# Shaping a minibinder against a Bacteroidota SGNH hydrolase-type protein

Our target is an SGNH hydrolase-type esterase domain-containing protein from Bacteroidota, possibly a single domain of it.

Target sequence: MEFYGNSITCGYSVEDTSDKDSPASQYENHYLSYAALTARHFNANYNCIAKSGIGILISWFPYVMPDVYDRLDPNDPKSKWDFSKFSPEIVVINLFQNDSWLTKRPEHVEFKRLFGTIPPTEDKIVSSYLSFLKSIREKYPKAKIICALGNMDATKEGSPWPGYISKAVSQLDDQAVYTYFFPYKNTAGHPKINEQKVMSNQLIQFIEEKFKW

Starting minibinder: SEEERRLRRELAKAVGELDEDGVVRVLKKYLPNKSEEEIRKILEEYGLLEFMEEDPATVIEVMVWLVNELGKQ

Every structure and binding effect we discuss is predicted by computer, not measured in a laboratory.

## 1. R9E+G16F

We begin in the binder's first helix, where R9 forms a salt bridge with target D21 and G16 grazes target V14. The result is a better predicted binder and becomes the current lead. E9 gives up the bridge and only brushes target P23, F16 brushes target Y12, and binder E54 now packs against target M152. Replacing glycine may steady the helix, though we cannot separate the two substitutions.

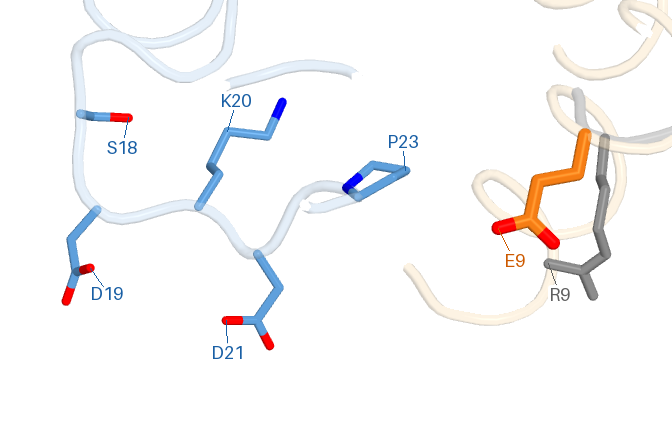
R9E near target D19, D21 and P23, with the old side chain gray, the new one orange and target residues blue. Dashes in these pictures mark polar contacts in a single prediction; the text goes by what most predictions agree on, which may be fewer bonds.

## 2. L18G+E53K+W65Y

Binder L18 has no lasting target contact, E53 skims target G189, and W65 rests on target F61 and P62. This design comes out behind in the prediction. Y65 keeps the same partners, but binder V62 loses target F61. A smaller ring may cover this hydrophobic patch less well, or glycine may loosen the binder's loop.

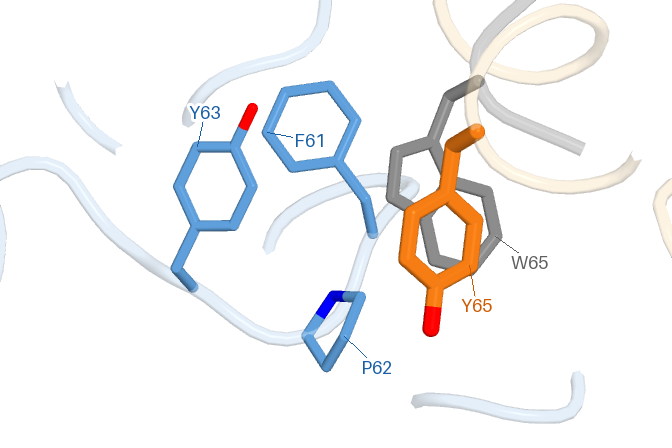
W65Y beside target F61, P62 and Y63.

## 3. G47A+E54Y+E61Q+W65L

Binder G47 lightly touches target W60 and H108, while W65 covers target F61 and P62. E54 lies against target W101 and M152, its backbone hydrogen-bonded to that of target H190. E61 pairs with target K51 and packs on target S52.

The combination is predicted to be severely damaging. The binder can no longer be placed reliably, so we have no new contacts to read and no single culprit.

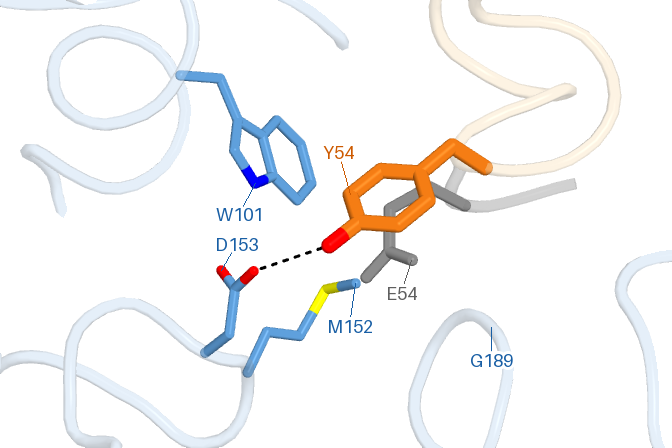
E54Y among target W101, M152, D153 and G189.

## 4. E9R+E50K+F51E+D55F

Here we restore the binder's R9 and alter the middle of its interface. E50 forms a salt bridge with target R105, F51 sits on target W60 and W101, and D55 hydrogen-bonds to target S7 while touching W101.

Predicted binding diminishes sharply, and the binder's position becomes uncertain. Plausibly, lysine repels the target's arginine, glutamate suits the tryptophans poorly, and phenylalanine cannot replace the bond to serine.

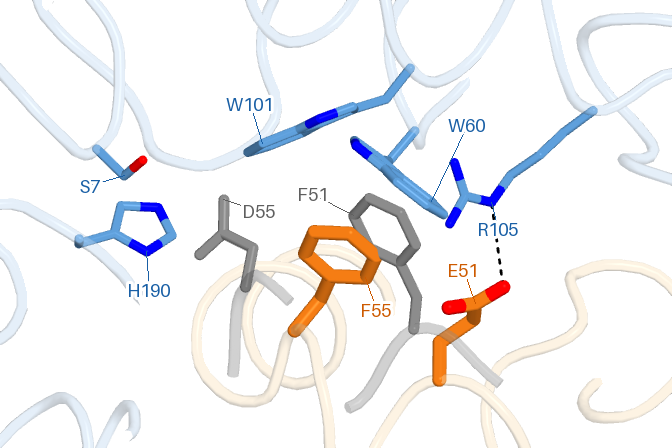
D55F and F51E near target S7, W60, W101 and R105.

## 5. E45K+F51M

Binder E45 makes a backbone-to-backbone hydrogen bond with target V109, and F51 lies on the target's W60 and W101. We get a poorer predicted binder. K45 keeps the bond, and M51 reaches both tryptophans as well as target R105. However, binder E54 loses its backbone bond to target H190, and binder E61 its bridge to target K51, suggesting a less favorable overall fit.

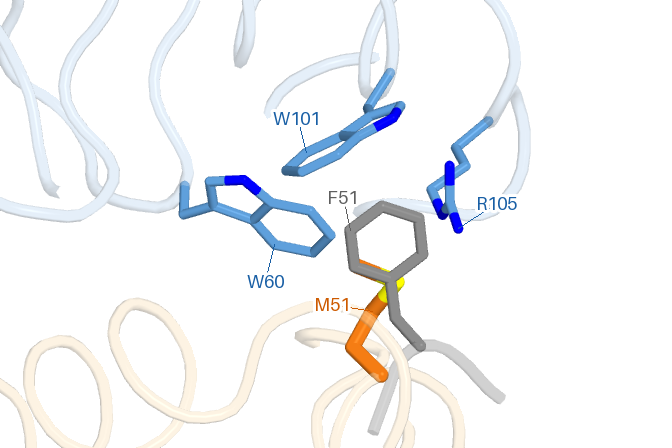
F51M with target W60, W101 and R105.

## 6. E45D+F51L

Take the same two binder positions, which touch target V109 and the W60/W101 pair respectively. These substitutions are also predicted to diminish binding. D45 preserves the backbone bond, but L51 reaches only W60. Binder L48 also loses target W60, and E54 loses target M152, so thinner packing is a likely cost.

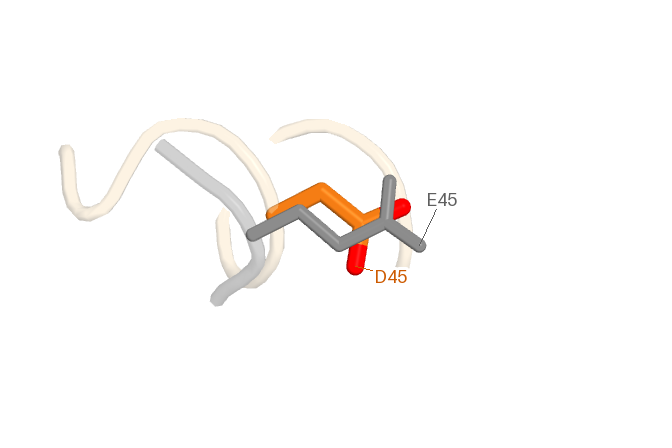
E45D, with no target residue close enough to be drawn.

## 7. F16A+E45Q+Y46F

Binder F16 grazes target Y12, and E45 bonds to the backbone of target V109. Y46 packs against V109, while its backbone hydrogen-bonds to target H108. The prediction puts this variant behind the current lead.

Q45 and F46 retain those contacts, A16 meets target P23, and binder D55 gains a hydrogen bond to target H190. Those gains may not repay the losses: binder L48 leaves target W60, and E54 loses both target M152 and its backbone bond to H190.

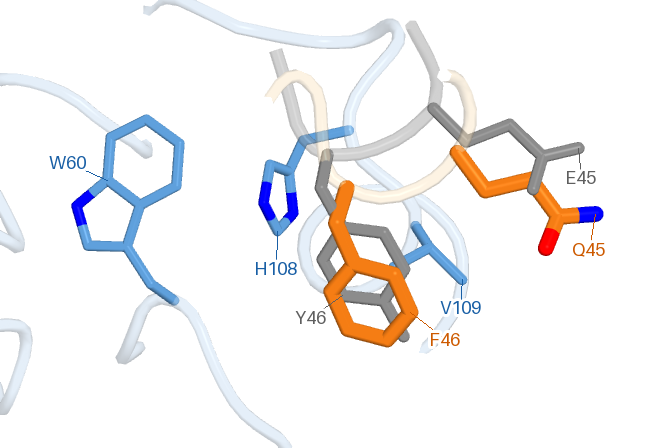
Y46F and E45Q near target W60, H108 and V109.

## 8. E54D+T58I

Binder E54 touches target W101, M152 and H190, despite the like charge of target D153 nearby. T58 packs on target G53 and W60 and hydrogen-bonds to the G53 backbone. Changing both is predicted to be damaging.

The shorter D54 merely skims target G189. I58 adds packing on W101, but it has no hydroxyl and the bond to G53 disappears. Reach at one position and polarity at the other may both matter.

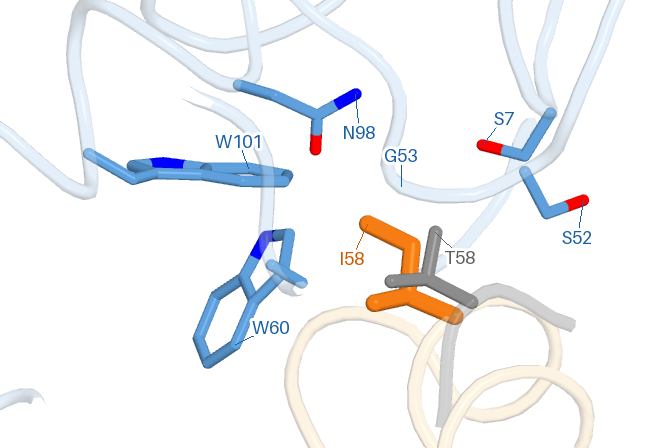
T58I surrounded by target S7, G53, W60 and W101.

## 9. F51H+I60G

Binder F51 rests on target W60 and W101, whereas I60 has only a glancing contact with target Y12. The new design is a poorer predicted binder. H51 still meets both tryptophans, G60 has no lasting target contact, and binder E54 loses target M152. Glycine within a helix could be the problem, so we cannot simply blame histidine.

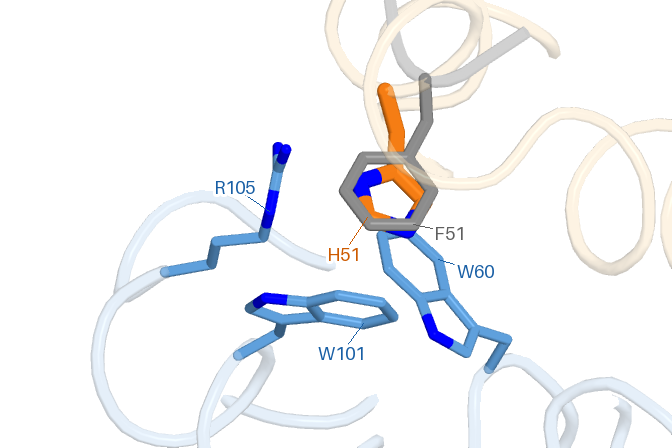
F51H beside target W60, W101 and R105.

## 10. A57I+E61R

In the binder's last helix, A57 packs against target Y12, and E61 engages target K51 and S52. This pair comes out far behind in the prediction. I57 contacts target S7 and H190 instead of Y12, and R61 keeps S52 but loses the salt bridge. Putting a positive charge near the target's lysine probably contributes.

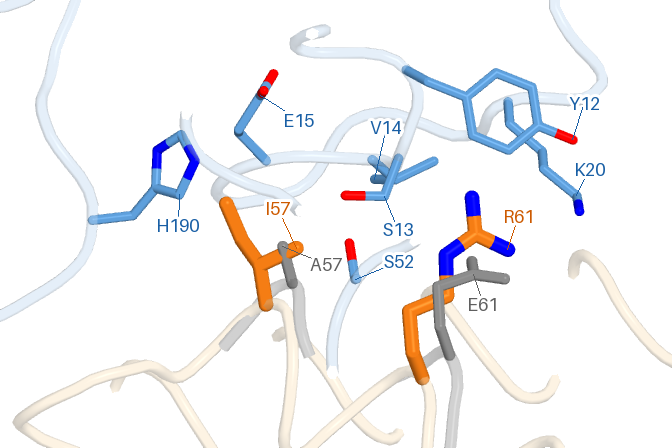
A57I and E61R near target Y12, V14, S52 and H190.

## 11. E61L+V62L

Now consider binder E61, the partner of target K51 and S52, together with V62, which lies on target W60 and F61. Two leucines here are predicted to diminish binding greatly, and no dependable binding arrangement emerges. Removing the polar group beside a lysine, or crowding the aromatic patch, could explain it.

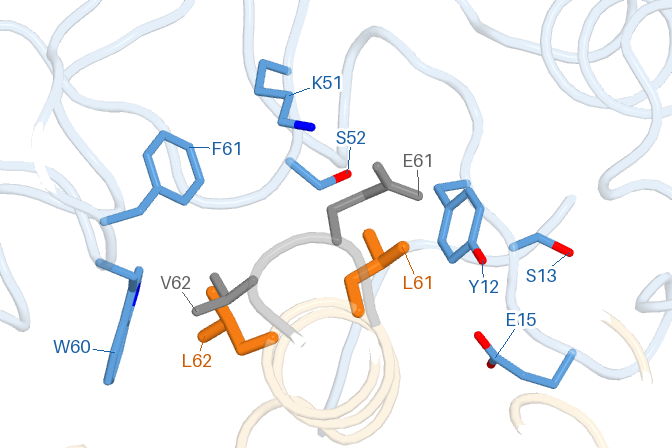
E61L and V62L facing target K51, S52, W60 and F61.

## 12. K34L+Y46R+F51Q

Binder K34 makes no regular target contact, Y46 touches target H108 and V109, and F51 covers target W60 and W101. Together these substitutions are predicted to boost binding, and all three enter the current lead.

R46 keeps the old contacts and adds a salt bridge to target E110. Q51 stays on W60 and hydrogen-bonds to target R105. These polar links may outweigh the salt bridges that drop out, from binder E50 to target R105 and from binder E61 to target K51. Evidently position 51 need not be aromatic.

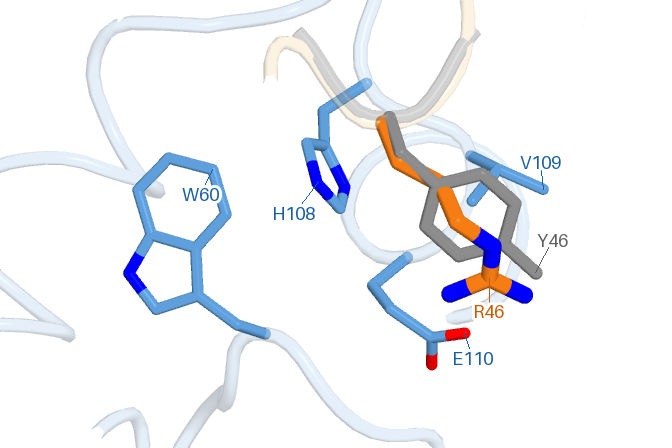
Y46R with target W60, H108, V109 and E110.

## 13. F16Y+E45R+E54Q+V62I

In the current lead, F16 touches target A24, E45 bonds to the backbone of target V109, E54 packs on target W101 and M152, and V62 on target W60 and F61. We obtain a much poorer predicted binder, with no trustworthy placement. Three of these substitutions look conservative, but without contacts we cannot say which of the four does the harm.

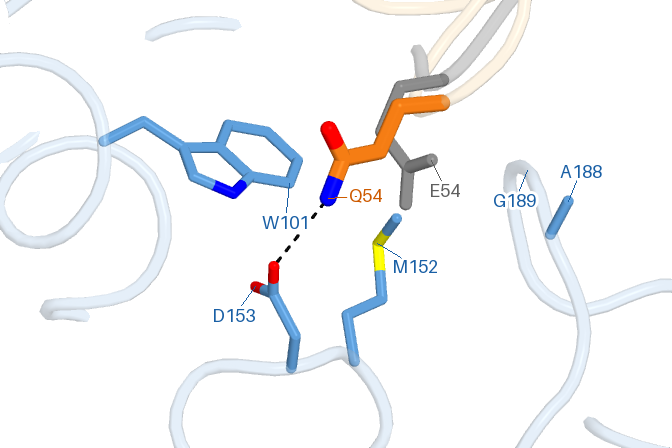
E54Q near target W101, M152, D153 and G189.

## 14. S1E+E53R+A57R+E61Q

Binder S1 has no steady partner, E53 grazes target G189, A57 lightly touches target S7, Y12, Y27 and S52, and E61 packs against S52. The set is predicted to be highly damaging.

R57 reaches target E15 and H190, and Q61 packs on target K51, S52 and F61, but binder E54 loses target W101. The long arginine may disturb the fit, or the missing negative charge at 61 may matter even without a steady salt bridge.

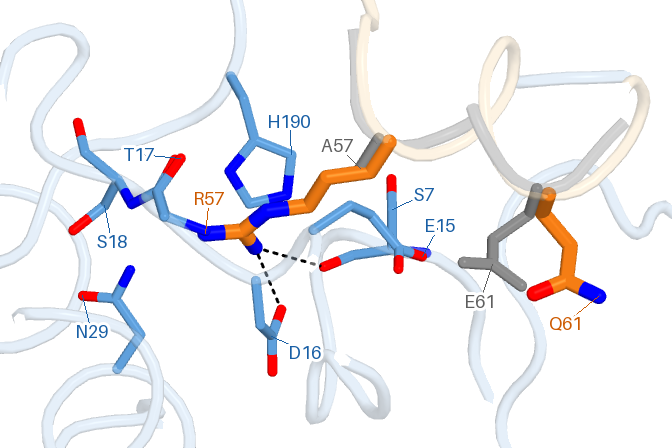
A57R and E61Q, with target S7, E15, N29 and H190 among the residues drawn.

## 15. N33K+E50P+M63A+G71R

None of these four binder residues holds a steady contact with the target at this point. The variant comes out ahead in the prediction, so we carry all four forward. The new residues make no lasting target contacts either, leaving the gain unexplained by the interface. An effect on the binder's own fold or charge is possible.

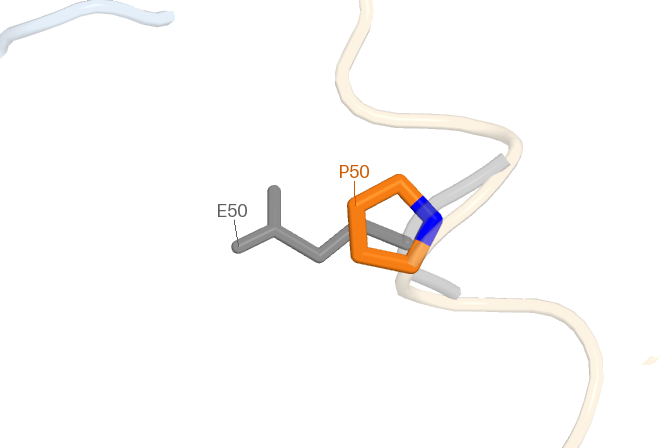
E50P, with no target residue near enough to be drawn.

## 16. F16W+R46Y

Binder F16 now rests on target S13 and Y27. R46 forms its salt bridge with target E110, hydrogen-bonds to the backbone of target W60, and touches target H108 and V109. This step yields a far poorer predicted binder.

Y46 retains only H108 and V109, and W16 only Y27. The loss supports a role for arginine's charge and hydrogen bonding, although the bulky tryptophan may share responsibility.

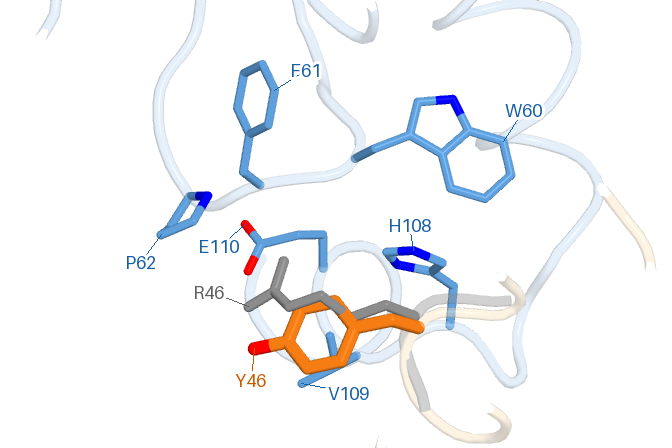
R46Y near target W60, H108, V109 and E110.

## 17. F16V+A57H

We again change binder F16, lying on target S13 and Y27, this time with A57, which packs on target Y12. The pair is predicted to be advantageous and gives us a new current lead.

V16 settles against target V14. H57 packs on target S7, V14 and H190 and hydrogen-bonds to the backbone of target Y12 and V14. A compact, polar ring seems well suited to this loop. Isoleucine and arginine lacked those bonds here, though both were tested alongside a substitution at binder E61.

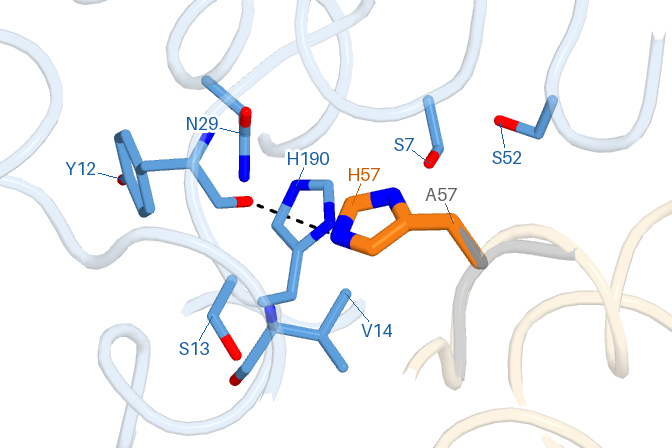
A57H among target S7, Y12, V14 and H190.

## 18. R5M+E45D+E53K+V62E

Binder R5 has no lasting target contact, E45 bonds to the backbone of target V109, E53 skims target E15 and G189, and V62 packs on target F61. The design falls far behind in the prediction.

D45 keeps its bond, while E62 presses a charge against target W60 and F61, probably at a cost. Binder H57 gains packing on target Y12 but loses its bond to target V14, and binder V16 and P56 also leave V14.

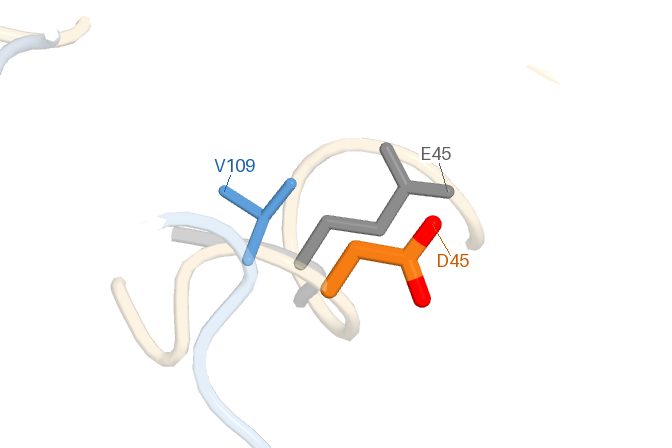
E45D beside target V109.

## What this target wants

The best design comes from step 17. It is a far better predicted binder than the starting one, with a confidently modelled interface, and carries R9E+G16V+N33K+K34L+Y46R+E50P+F51Q+A57H+M63A+G71R.

Final minibinder: SEEERRLREELAKAVVELDEDGVVRVLKKYLPKLSEEEIRKILEERGLLPQMEEDPHTVIEVAVWLVNELRKQ

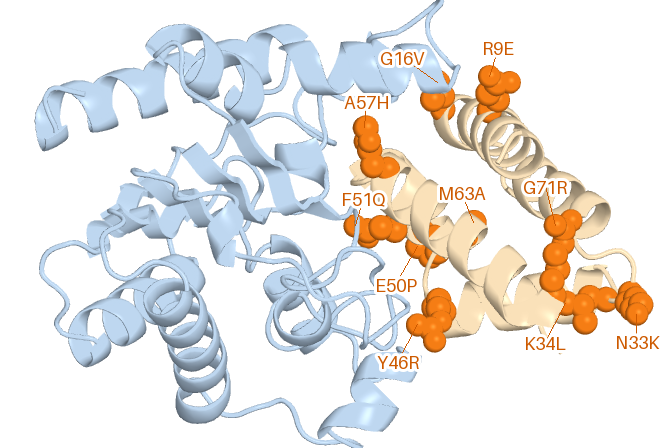
The final complex, with the target pale blue, the binder pale orange, and side chains that differ from the start as orange spheres.

The predictions favor hydrophobic cover from binder L48 on target W60, V62 and W65 on the target's F61/P62 patch, and V16 and P56 on target V14. They also favor well-placed polar groups: arginine at binder 46 for target E110, glutamine at 51 for target R105, and histidine at 57 for the backbone of target Y12 and V14.

Several original binder residues appear worth keeping. E54 has the length to pack on target W101 and M152, D55 and T58 hydrogen-bond to target S7 and G53, and E61 again pairs with target K51 in the final model. E45 holds target V109 through its backbone, yet no design replacing it comes out ahead.

Since substitutions always come in groups, the warnings are inferences. The predictions discourage removing the acid at binder 61, altering V62 or E54, shrinking W65, and introducing glycine. Above all, they favor keeping the hydrophobic patches covered while giving the target's charged groups and exposed backbone suitable partners.